Interviewer: How does this 66-residue minibinder sit on its target, an aminomethyltransferase folate-binding domain-containing protein from Actinomycetota?

Target: MKNIKITHSLLVEGDEAIEFIESLISLDPEEGTFKTSFLLKPDGKIGHWFVIQKLEKNLNIFQSKEQLEEIKTSLEFYKIRTKCTLGIVEDERYIKVKINKDTFNFLETPDQENLLSWKELAILLELPLPEIIEEGLLPNETKWLDIMVDFNKGCFLGQEQASRVKFRGRPRRLLTSKGDSQELIKI

Starting design: GYYTPAEHLAIAEDYVKEGTKRALLQAINTYKWYAKVFGEEGDPERERRTLRLLEAAEAMFARKFQ

A model of the two together, with the target as the first chain:
Amino acid sequence: MKNIKITHSLLVEGDEAIEFIESLISLDPEEGTFKTSFLLKPDGKIGHWFVIQKLEKNLNIFQSKEQLEEIKTSLEFYKIRTKCTLGIVEDERYIKVKINKDTFNFLETPDQENLLSWKELAILLELPLPEIIEEGLLPNETKWLDIMVDFNKGCFLGQEQASRVKFRGRPRRLLTSKGDSQELIKI
Amino acid sequence: GYYTPAEHLAIAEDYVKEGTKRALLQAINTYKWYAKVFGEEGDPERERRTLRLLEAAEAMFARKFQ
């Protein structure tokens, strides 16, 4: 129903591209599918969220161009003599978001109508806007912890703190969209 | 609920002992993070100790996986 225009992607390619990215992100993409994942900071707080696609030996990361530049900077900070390259490239694709009560997913679509900006998508999904990320929040302070974080995969950045808070059961705050803005509401 | 910095650094030390490529990368990133945090807090002694751990882990990574 709602579509997003992808104008740029962060392309990660090279012999160690998949190994590198999957050592950092909270949910790994399956070949050819679109997944939504976090890059956490080592303290377990959300650093970034994005849509990601794995194709053979490469990964494409999707977000607004501004956010892709920040994601690239963060990934370069964590890159340790790794045989891969990161580049922001032009793209022209459309993806459709499907949302139900307990999950959401993306599919590539030829449909170019009913476009959301990345900000509007964040509001719709109740995923953090940049100012909320700056304020600081944990993945369990979103409603999507169980679909965006895979605690059964191999190690990923920030897993230790994220796992510890999940073990405690429930968060004290929850990210909530209100109109065109967001806040963390105590619950 | 959080691990303290000391607890988290102890987990990183366990990753170094494990010594797999992925574990060592996690340790290195933990050390980089806390060195940055301690520097920003104006704690040069903890920063310097963490940077020594980082340097040792990076040397191990280079020997084993470069």

Designer: Its second helix makes most of the contact, reaching the target's E19, S23, P42, F77, I80 and C155. Its opening loop and first helix lie against the target's E160, Q161 and R164. All structures and binding effects here are computed, not measured.

Interviewer: Binder F61, in the third helix, grazes target I80. Is binding diminished in the F61->Y variant?

Designer: No, predicted binding is undiminished. The tyrosine finds no lasting contact, suggesting a peripheral position. The starting design remains our baseline, the best so far.

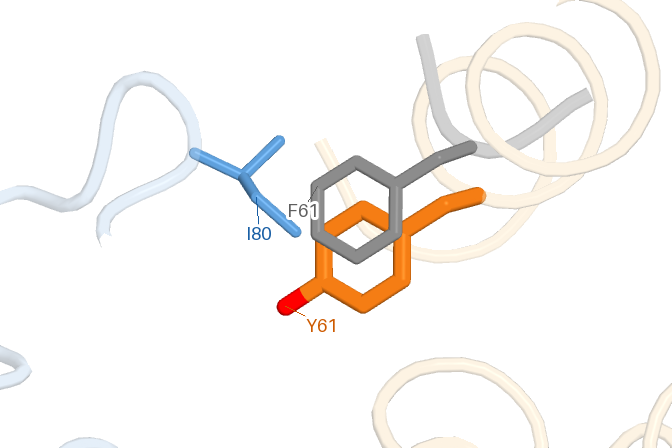
F61->Y near target I80, with the old side chain gray, the new one orange and target residues blue. Here and below, any dashes link polar atoms that lie close in one sampled model; only those that persist from model to model count as bonds in the text.

Interviewer: Binder R22, in the second helix, hydrogen-bonds to the backbone of target E22 and C155, near the positive K153. Does R22->E disrupt association?

Designer: Yes, predicted association is severely disrupted. No reliable pose emerges, so contacts cannot explain it, though the target's acidic E19 and E22 may repel a glutamate.

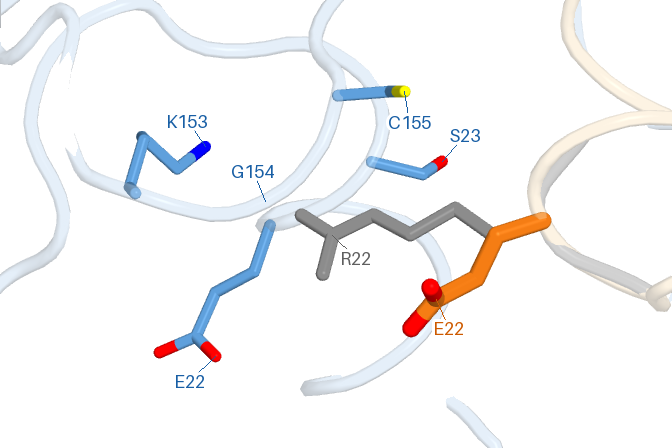
R22->E overlaid on the earlier design's pose, near target E22, K153 and C155.

Interviewer: Binder Y3, in the opening loop, rests against target E160, Q161 and R164. Should Y3->L be avoided?

Designer: No, it greatly boosts predicted binding and joins the baseline. Leucine keeps those contacts and a backbone hydrogen bond to target Q161. Binder G1 and Y15 gain hydrogen bonds to target Q161 and Q159, while binder H8 trades target E160 for D43. A smaller side chain may let this end settle better.

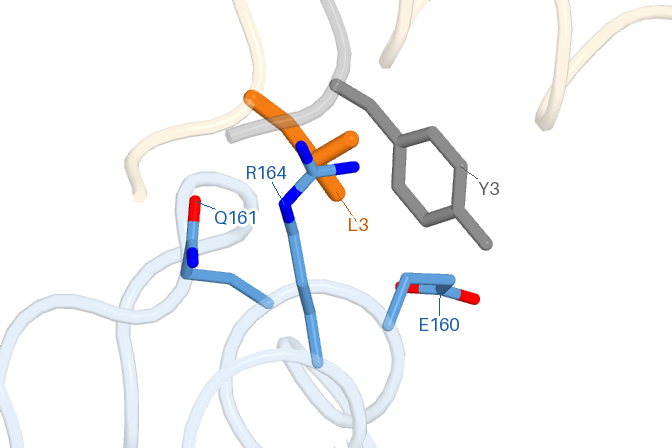
Y3->L beside target E160, Q161 and R164.

Interviewer: Binder H8, in the first helix, now touches target D43. How does H8->T compare with the baseline in affinity?

Designer: The predictions match closely, so histidine stays. Threonine touches target P42 and D43, and gains elsewhere may be offset by contacts lost at binder G1 and L3.

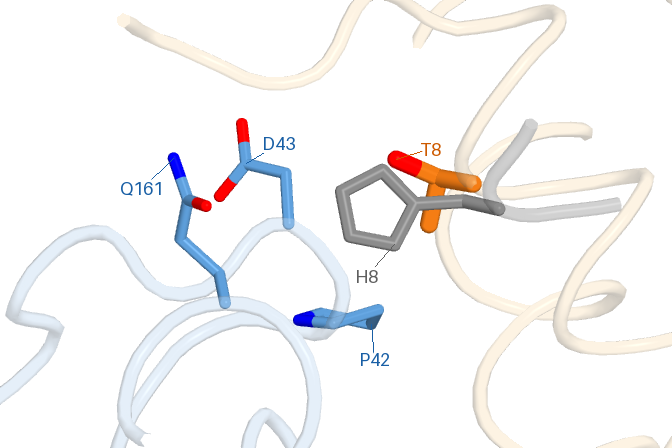
H8->T with target P42, D43 and Q161.

Interviewer: Binder K21, in the second helix, forms salt bridges with target E16 and E19. Does K21->A diminish binding?

Designer: Yes, modelled binding is diminished. Alanine makes no stable contact, so the lost charge pairing is the likely cost.

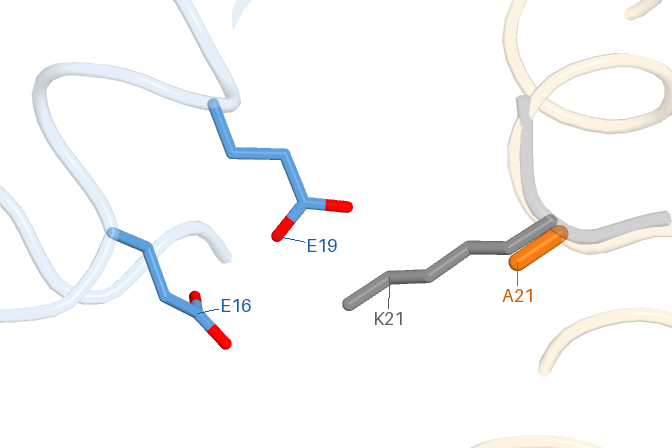
K21->A near target E16 and E19.

Interviewer: Binder N29, midway along the second helix, touches target Y78 and bonds to its backbone, while binder M60 in the third helix has no regular partner. Does N29->Y with M60->L disrupt association?

Designer: No, association is predicted to improve, and both changes enter the baseline. Y29 nestles among target S23, L24, Y78 and L157 and hydrogen-bonds to S23, while L60 stays off the interface. The ring plausibly fills a largely hydrophobic hollow, although neither change is tested alone.

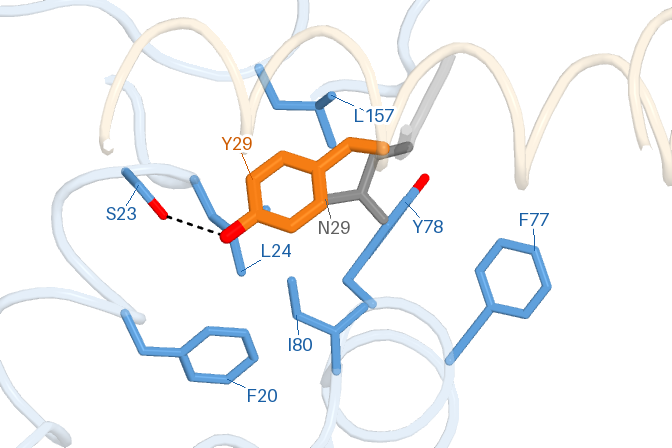
N29->Y among target S23, L24, Y78 and L157.

Interviewer: A turn further along, binder K32 lies against target F77 and hydrogen-bonds to the backbone of F77 and K79. Should K32->Y be avoided when paired with Y29->L in that hollow?

Designer: Yes, computed binding drops sharply. L29 keeps target Y78 and L157 but loses S23 and L24, and Y32 touches F77 without the backbone bonds. Either loss could be responsible.

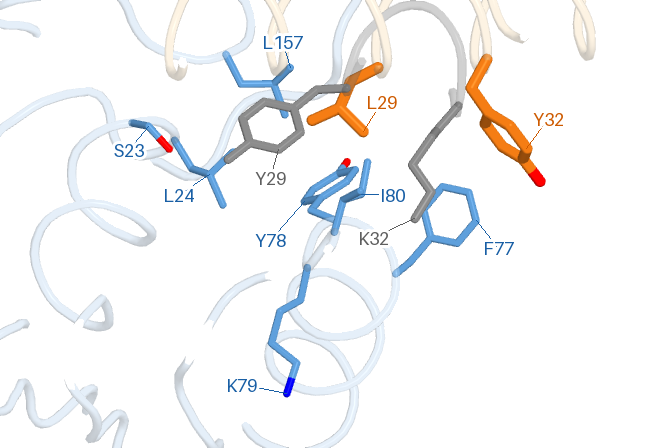
Y29->L and K32->Y with target S23, L24, F77, Y78 and L157.

Interviewer: Suppose Y29 stays, and K32->Y comes with F61->Y, whose phenylalanine now rests on target I80. How does affinity compare?

Designer: It is predicted to fall far short of the baseline. Y32 lies on target F77 and I80, again without backbone bonds, Y61 only brushes I80, and binder Y29 loses target S23. Since F61->Y was neutral earlier, suspicion falls on replacing the lysine.

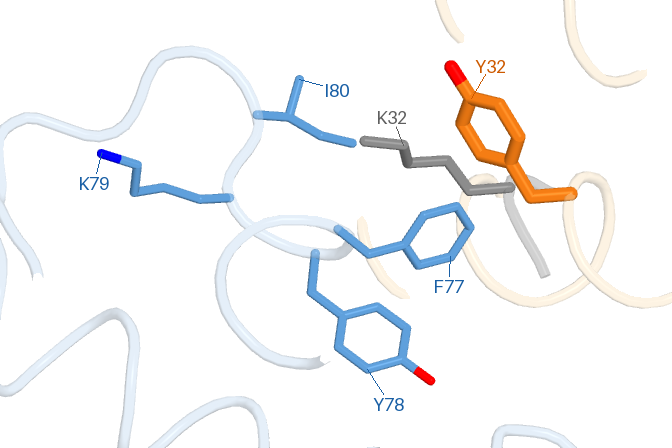
K32->Y beside target F77, K79 and I80.

Interviewer: Binder L3 touches target E160, Q161 and R164, and binder I11 in the first helix touches E160. Is binding diminished by L3->N with I11->M?

Designer: No, it is computed to be undiminished, and the baseline stands. N3 keeps the backbone bond to target Q161 and hydrogen-bonds to R164, while M11 still meets E160. A polar bond may compensate for lost packing.

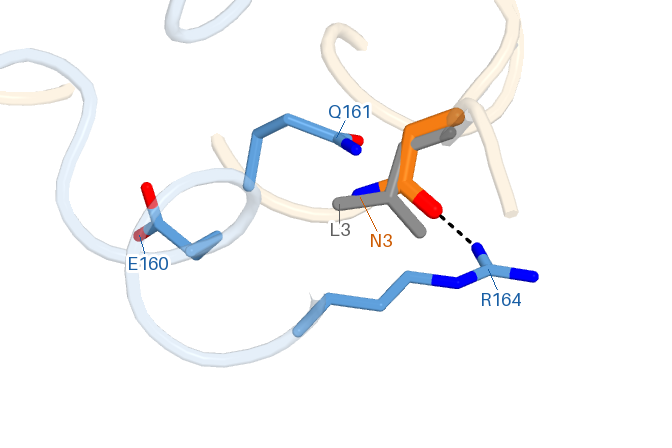
L3->N with target E160, Q161 and R164.

Interviewer: Binder W33, in the second helix, spans target K41, P42, D43 and F77. Does W33->L disrupt association?

Designer: Yes, the predicted disruption is large. Leucine reaches only target P42. This patch probably needs the broad, flat surface of tryptophan.

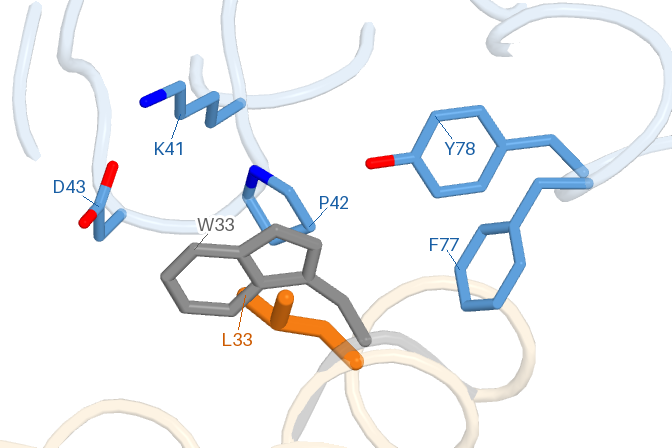
W33->L against target K41, P42, D43 and F77.

Interviewer: Binder I11 sits on target E160, and binder K32 bonds to the target backbone at F77 and K79. Should I11->R with K32->E be avoided?

Designer: Yes, expected binding drops steeply. R11 gains a salt bridge with target E160, but E32 hardly reaches F77. Glutamate cannot donate hydrogen bonds to backbone carbonyls as lysine does, which likely matters, though R11 may contribute.

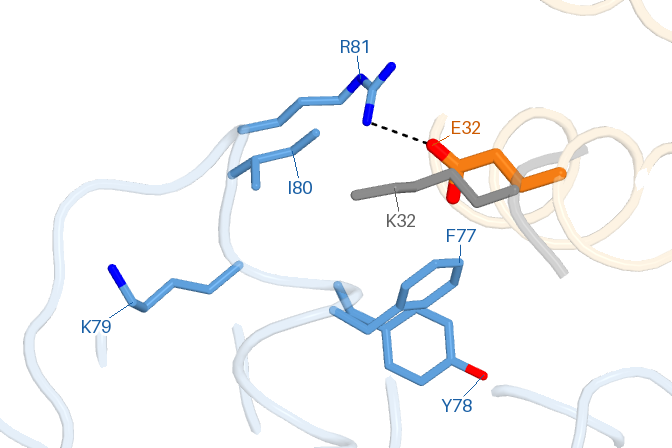
K32->E near target F77, K79 and R81.

Interviewer: With binder F61 resting on target I80, how does F61->Y alone compare with this baseline?

Designer: Predicted affinity matches closely, and phenylalanine stays. Tyrosine makes the same contact, its hydroxyl apparently adding nothing.

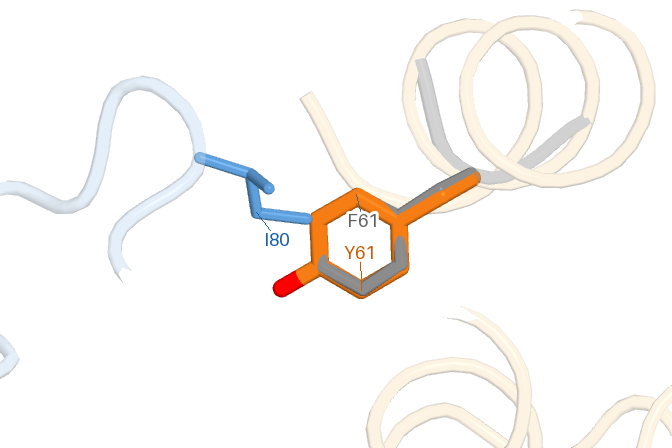
F61->Y beside target I80.

Interviewer: Binder K21 pairs with target E16 and E19, and binder Y34, on the same helix, skims target D43. Is binding diminished by K21->R with Y34->S?

Designer: Yes, predicted binding is diminished. R21 keeps both salt bridges and S34 has no lasting partner, so the contacts explain little. The tyrosine might support the binder's fold, but the two effects cannot be separated.

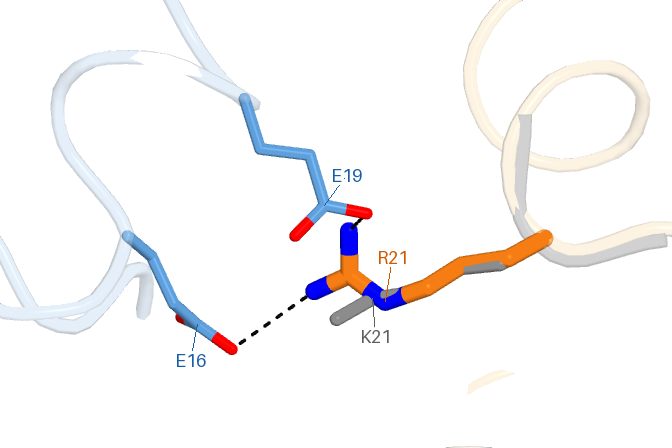
K21->R with target E16 and E19.

Interviewer: Binder V37, late in the second helix, has no consistent target contact. Does V37->R disrupt association?

Designer: No, modelled association is essentially unaffected, and valine stays. Arginine adds a salt bridge to target D43, perhaps too exposed to water to pay off.

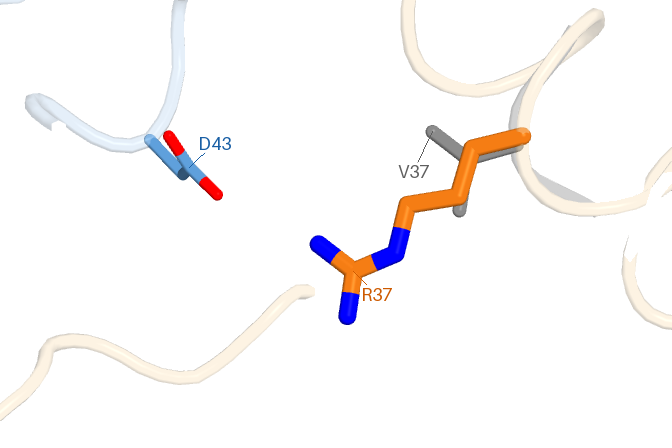
V37->R near target D43.

Interviewer: Binder R22 bonds to the backbone of target E22 and C155 and lies against S23 and G154. Should R22->Q be avoided?

Designer: Not necessarily; it is predicted to be neutral, and the baseline keeps arginine. Glutamine exchanges those contacts for a hydrogen bond to target E19. That suggests the earlier glutamate suffered from its negative charge more than from losing arginine, although the baseline differed.

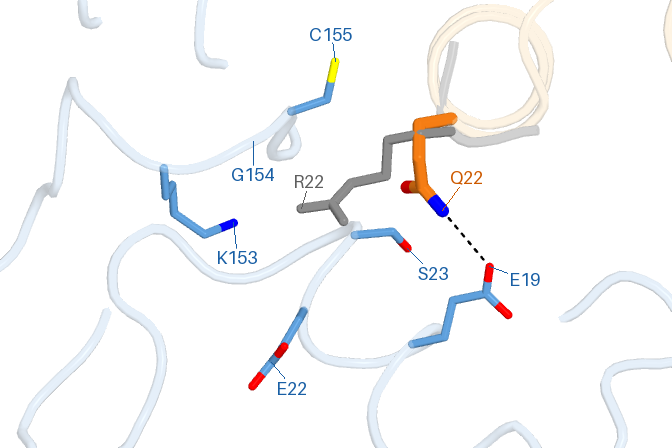
R22->Q among target E19, E22, K153 and C155.

Interviewer: Binder Y2, in the opening loop, touches target L138, and binder K36, in the second helix, touches target F77. How does Y2->A with K36->E compare in affinity?

Designer: It is expected to fall short of the baseline. A2 loses target L138 and only grazes Q161 and R164, while E36 still touches F77. Lost hydrophobic contact is a plausible cause, but so is the charge reversal.

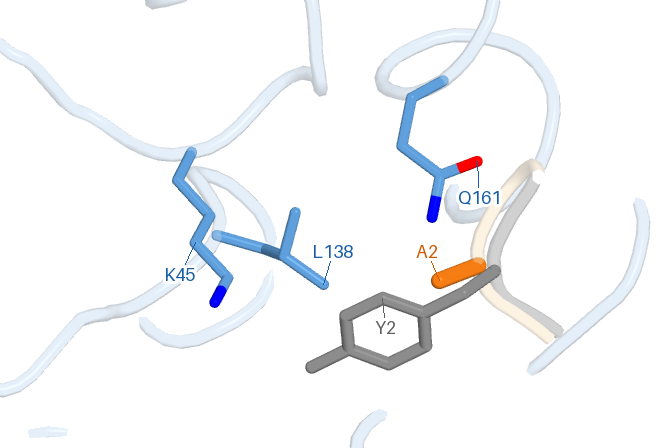
Y2->A with target K45, L138 and Q161.

Interviewer: Binder H8 leans on target D43. Is binding diminished in the H8->Q variant?

Designer: No, computed binding is about the same, so the change is not kept. Glutamine hydrogen-bonds to the backbone of target P42. As with threonine, one modest polar residue seems able to replace another.

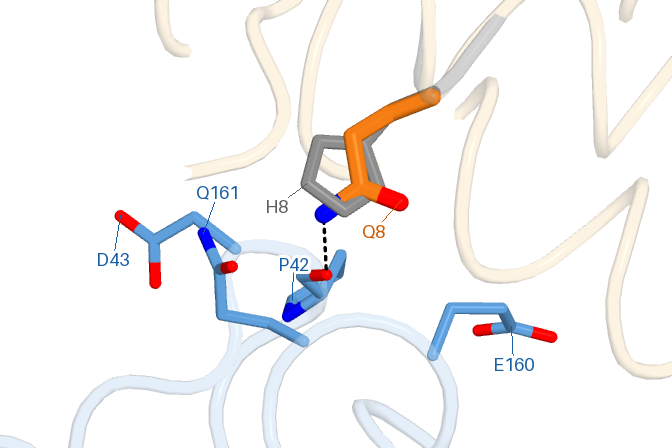
H8->Q near target P42, D43 and E160.

Interviewer: Which design comes out best overall?

Designer: The one carrying Y3->L, N29->Y and M60->L, predicted to bind far better than the start, with a confidently modelled interface.

Final design: GYLTPAEHLAIAEDYVKEGTKRALLQAIYTYKWYAKVFGEEGDPERERRTLRLLEAAEALFARKFQ

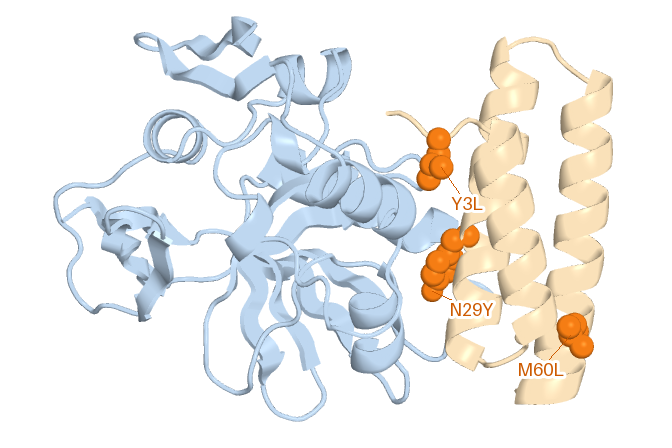
The whole final complex, with the target pale blue, the binder pale orange and side chains that differ from the start as orange spheres.

Interviewer: What does this target want from a binder?

Designer: The predictions favor an interface carried by the binder's second helix: a positive residue at 21 for target E16 and E19, tyrosine at 29 between target S23 and Y78, lysine at 32 for the target backbone at F77 and K79, and tryptophan at 33 across target K41 to D43. In the binder's opening loop, they favor leucine over tyrosine at 3, with asparagine apparently tolerated, and possibly a ring at 2. The evidence for positions 2, 29 and 32 comes only from paired changes.

They disfavor glutamate at binder position 22, alanine at 21, leucine at 33 and every variant that replaces K32. Binder positions 8, 37 and 61 tolerate the changes tried without improving, so an extra contact alone need not raise predicted affinity.